Engineer: The target is Cas6, a CRISPR-associated endoribonuclease from Selenomonadaceae.

Target sequence: MADTAFTAEQAPHGAELTCLTPTSFKRDGRYAIFPESRLIVQSLLQRWNAFCPEIPLEEEDLASKLADHAPIVRYDLHTASFSLERQRITGFRGRFALHFGGTDSMRRILALLASFAPFAGIGIKTALGMGAVTSALQYRTSSIGE

The starting design, an 88-residue minibinder: RSPALRRLFRELRKLLRAVLGGSIDVEALEEFAELLLANADELDDEEARAILAPFFALAMAVFGPDGRDLVREYQRRFERRRRRRRRR

How does it sit?

Analyst: All structures and binding outcomes here are computed, and none has been tested experimentally. Binder helix 1 lays F9, L12 and R13 against target I55, with R13 hydrogen-bonding to the target's E54 backbone, while L20 meets target I109. Helix 3 covers a hydrophobic patch including target W48, F51, L112, F116 and F119. Binder V26 and F63 touch target F6, and the G64 backbone bonds to target Y139.

Engineer: In the model, do R1K, F9W, L20I and L43V together tighten or loosen the complex?

Analyst: They tighten the modelled complex, making this the parent, the best design so far. In helix 1, W9 offers target E54 and I55 a larger ring, I20 keeps target I109 and adds a backbone hydrogen bond to S105, and L16 picks up target W48. K1 and V43 make little or no contact. No single substitution can take the credit.

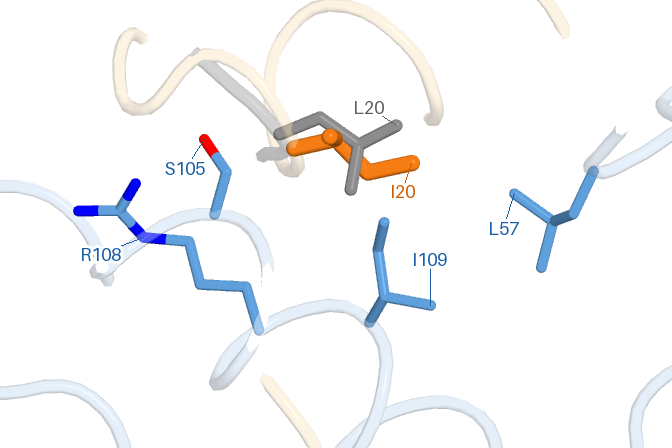
L20I near target L57, S105, R108 and I109, with the old side chain gray, the new one orange and target residues blue. In every panel, a dashed line is a polar contact in that particular model; the text follows the consensus of the predictions, so the two can differ.

Engineer: Does V19P strengthen the binder's hold?

Analyst: No, predicted binding gets much weaker. V19 only grazes target F6 and R108, yet with proline the binder has no reliable placement. Proline lacks a backbone amide hydrogen and probably disrupts helix 1.

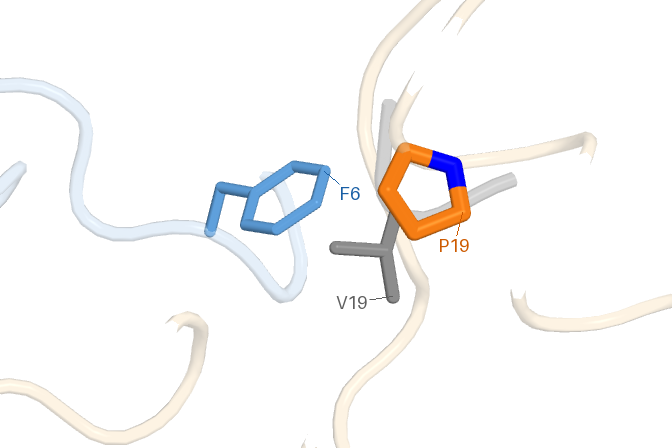
V19P beside target F6.

Engineer: Judge the K1Y and L70I variant: does binding drop?

Analyst: Yes, it is predicted to drop. The terminal tyrosine only brushes target P53 and E54, and position 70, in helix 4, stays off the interface. Binder L16 loses target W48, but the contacts don't reveal which substitution matters.

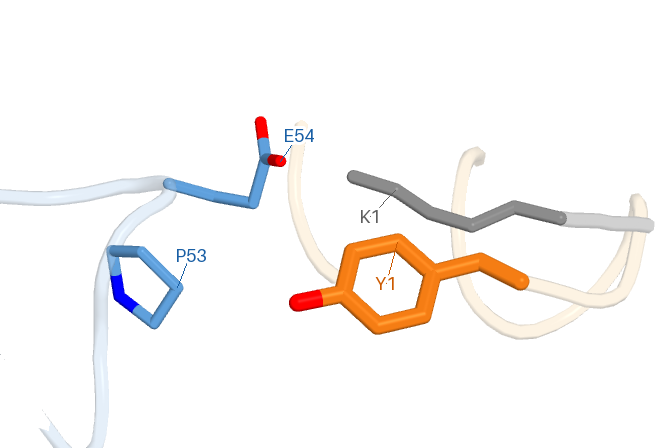
K1Y near target P53 and E54.

Engineer: Imagine the parent with only P54E. How does its affinity compare?

Analyst: Predicted affinity is far lower. Binder P54, in helix 3, nestles against target W48, C52 and I55, whereas glutamate yields no dependable complex. Burying a charge among those nonpolar groups is probably too costly.

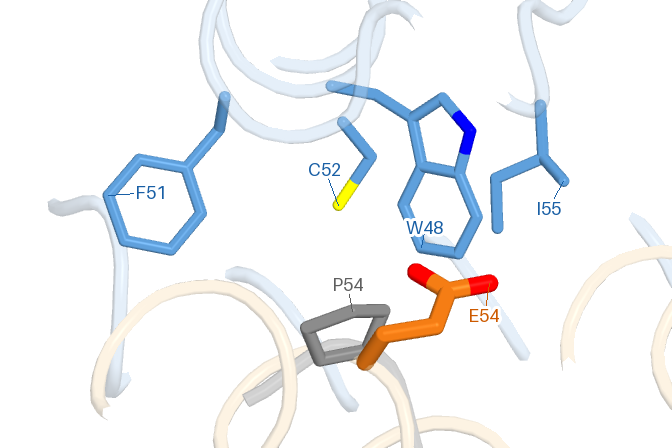
P54E amid target W48, F51, C52 and I55.

Engineer: Does P54A tighten or loosen the complex?

Analyst: It tightens the modelled complex and is carried forward. Alanine retains only target W48, and binder L16 loses that residue, but binder A50 gains target F51. A small, uncharged, helix-friendly side chain may let helix 3 settle better.

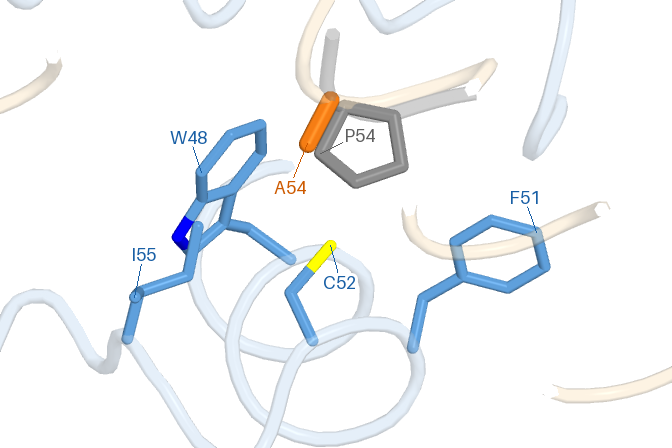
P54A amid target W48, F51, C52 and I55.

Engineer: Do K14E and M60V strengthen the hold?

Analyst: Yes, predicted binding strengthens, and both join the parent. Position 14, in helix 1, has no lasting target contact either way. In helix 3, V60 rests on target S115 and bonds through its backbone to Y139, just as methionine does. The contacts leave this gain unexplained.

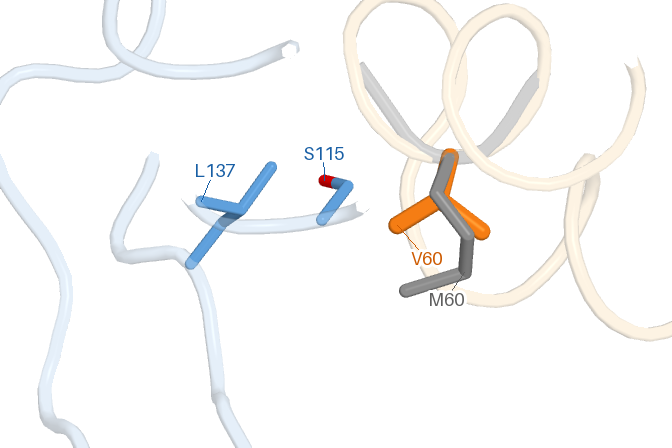
M60V beside target S115 and L137.

Engineer: With I24T and A54E, does binding drop?

Analyst: Yes, steeply in the prediction, with no trustworthy binding arrangement. Binder I24 is a loop residue without stable target contact, while A54 lies against target W48. Glutamate alone has the same effect at this position, so it is the likelier cause.

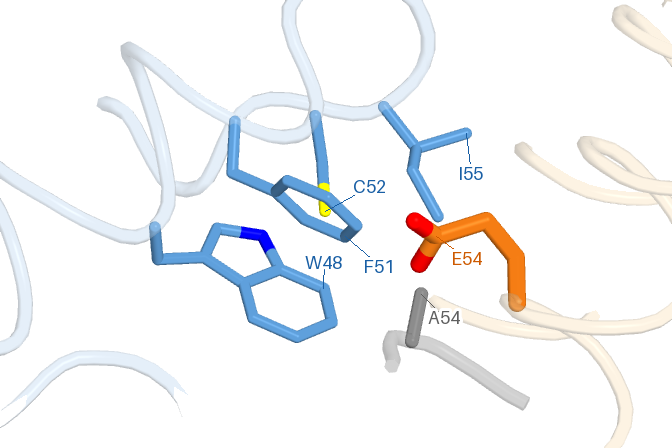
A54E amid target W48, F51, C52 and I55.

Engineer: How would affinity compare with K1L and L16I?

Analyst: Expected affinity is far lower. In this parent, K1 forms a salt bridge with target E54, which leucine cannot make. L16 touches target W48, I55 and L57, and isoleucine, branching nearer the backbone, misses L57. Binder I20 also loses a backbone bond to target R108, and A50 and A53 lose target F51. Either substitution could be responsible.

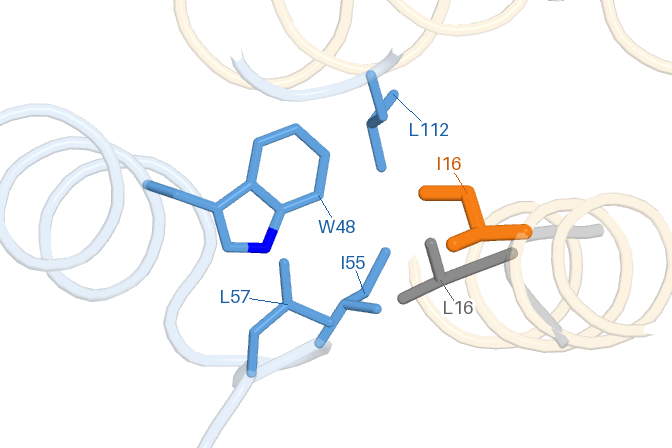
L16I among target W48, I55, L57 and L112.

Engineer: Does F63Y tighten or loosen things?

Analyst: It loosens the modelled complex. F63, ending helix 3, sits against target F6, while tyrosine merely skims target T4 and Y139. Binder L16 loses target I55, and G64 loses its bond to target Y139. The added hydroxyl may fit poorly here.

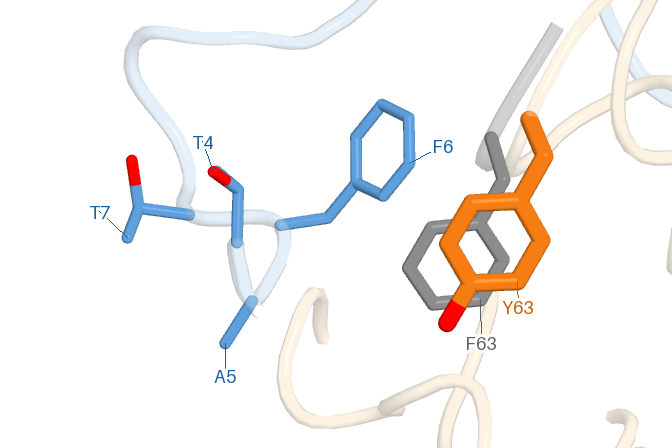
F63Y near target T4, A5, F6 and T7.

Engineer: Do V19L and F63L strengthen binding?

Analyst: Yes, the prediction is stronger binding, giving a new parent. L19 lies against target R108, which valine hardly reaches, plausibly using the arginine's nonpolar stem. L63 gives up target F6, and binder V62 takes over that contact. Both V60 and G64 lose their backbone bonds to target Y139, so those appear dispensable. The round doesn't separate the two substitutions.

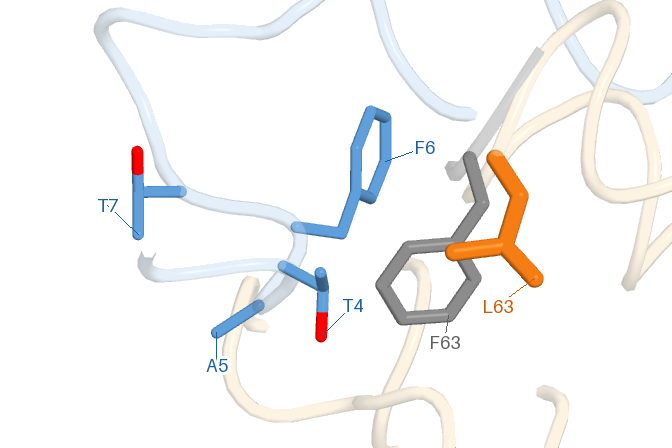
F63L near target T4, A5, F6 and T7.

Engineer: Judge L58I: does binding drop?

Analyst: No, predicted binding holds about steady, and the parent keeps leucine. Both side chains meet target L112 from helix 3. Binder L16, L19 and A61 each lose a contact, apparently at little cost.

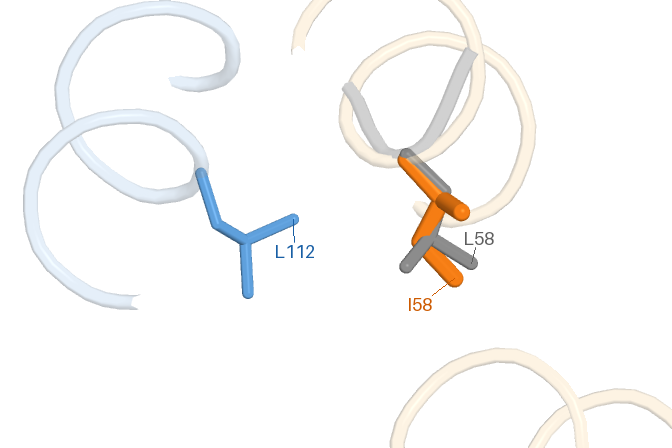
L58I beside target L112.

Engineer: Imagine only S2T changes. How does affinity compare?

Analyst: Predicted affinity is comparable, so the parent stands. Neither small polar residue engages the target from this terminal loop.

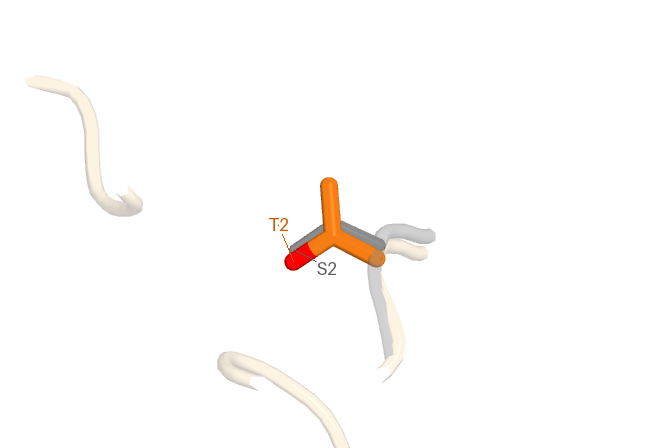
S2T, with no target residue close enough to draw.

Engineer: Do W9F and L19V tighten or loosen the complex?

Analyst: They loosen the modelled complex greatly. W9 spans target C52, E54 and I55, whereas phenylalanine reaches only E54, and V19 pulls back from target R108. Binder V62 loses target F6, though V60 regains its bond to target Y139. This suggests helix 1 needs the bulk at one or both positions.

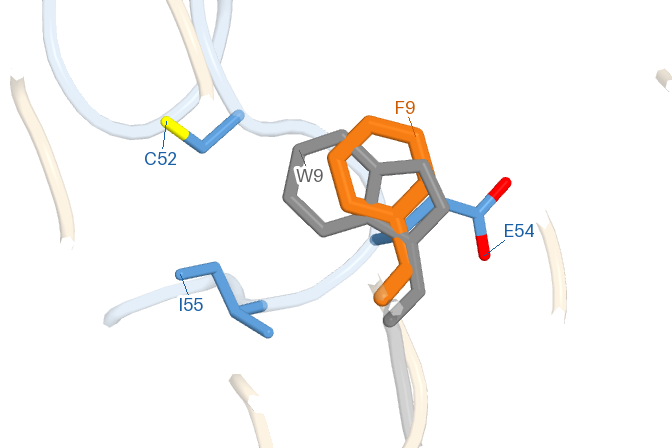
W9F beside target C52, E54 and I55.

Engineer: Does V62G strengthen the hold?

Analyst: Yes, computed binding strengthens, and glycine enters the parent. It gives up valine's contact with target F6 and makes none of its own, so contacts don't explain the gain. Glycine might ease strain near the end of helix 3.

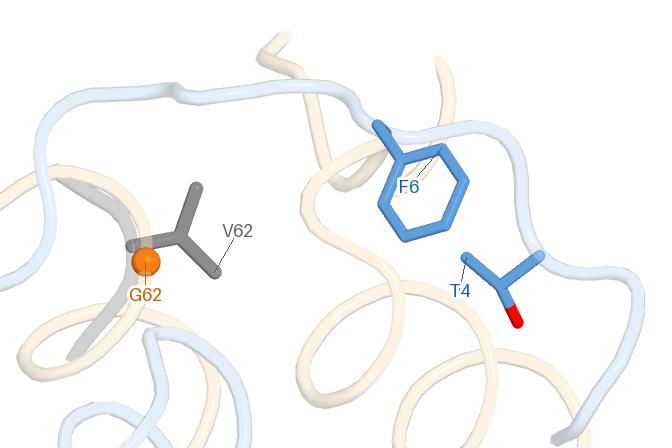
V62G near target T4 and F6.

Engineer: Judge A53V, A54V, F56V and A61L together: does binding drop?

Analyst: Yes, the predicted drop is large. All lie in helix 3. The enlarged residues add contacts: V53 with target F116, V54 with I55 and L61 with P12. But V56 loses target F119, and in helix 1, W9, L16 and L19 lose target C52, L57 and R108, respectively. Extra bulk may prop the binder away, or losing the phenylalanine may matter more.

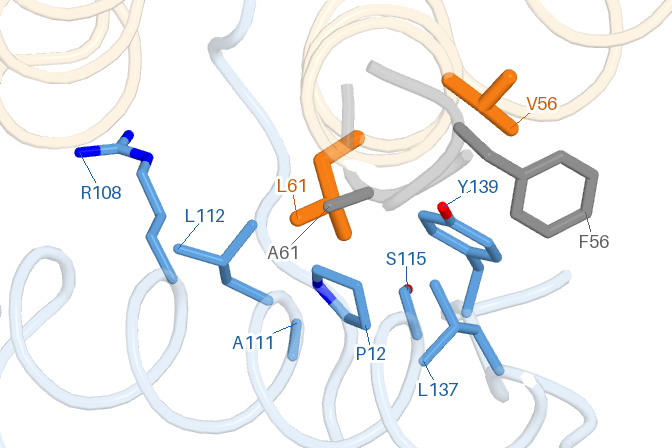
A61L and F56V with target P12, R108, A111, L112, S115, L137 and Y139.

Engineer: How would affinity compare with L19Y and A61T?

Analyst: Predicted affinity is lower. Y19 keeps target R108 and hydrogen-bonds to its backbone, while T61 keeps target A111 and adds L137, but both lose target L112. Binder L16 gains target W48, and V60 loses target S115. Nonpolar packing around L112 may outweigh the new bond, though neither substitution is isolated.

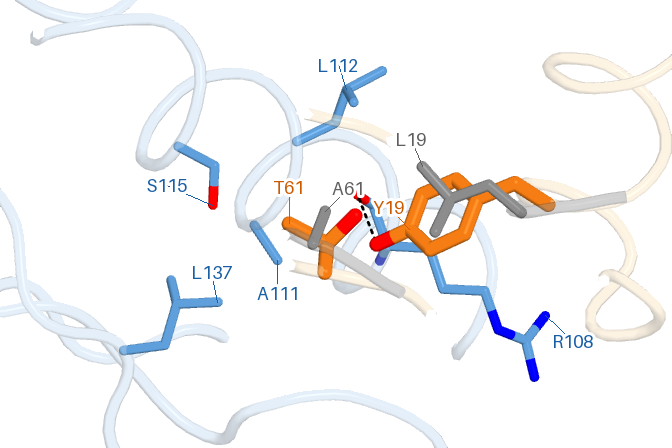
A61T and L19Y with target R108, A111, L112, S115 and L137.

Engineer: Which design comes out best overall?

Analyst: The parent from the V62G round, with a confidently modelled interface and far better predicted binding than the start. It carries R1K, F9W, K14E, V19L, L20I, L43V, P54A, M60V, V62G and F63L.

Final sequence: KSPALRRLWRELRELLRALIGGSIDVEALEEFAELLLANADEVDDEEARAILAAFFALAVAGLGPDGRDLVREYQRRFERRRRRRRRR

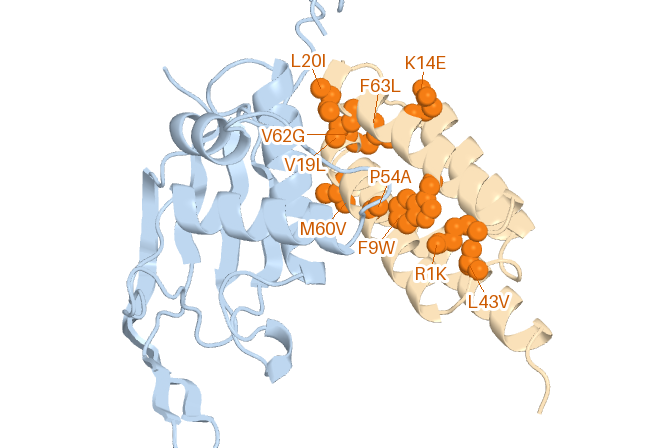
The whole final complex, with the target pale blue, the binder pale orange and side chains that differ from the start as orange spheres.

Engineer: What does this target want from a binder?

Analyst: The predictions favor two largely nonpolar helical faces. On helix 1, that means a large aromatic, W9, over target C52, E54 and I55, supported by L12 and R13. Aliphatic L16, L19 and I20 meet target L57, R108 and I109, with the I20 backbone bonding to target S105 and R108.

On helix 3, they favor small A53, A54, A57 and A61 against target F51, W48, F116 and L112, alongside F56 on target F119, leucine or isoleucine at 58 on target L112, and V60 on target S115 and L137. Glycine suits binder position 62. Several of these preferences rest on combined substitutions, and some positions are never varied.

They disfavor proline at binder position 19, glutamate at 54, tyrosine at 63, shrinking 9 and 19 together, and enlarging several helix 3 alanines while trimming F56. An added contact or hydrogen bond does not by itself mean better predicted binding.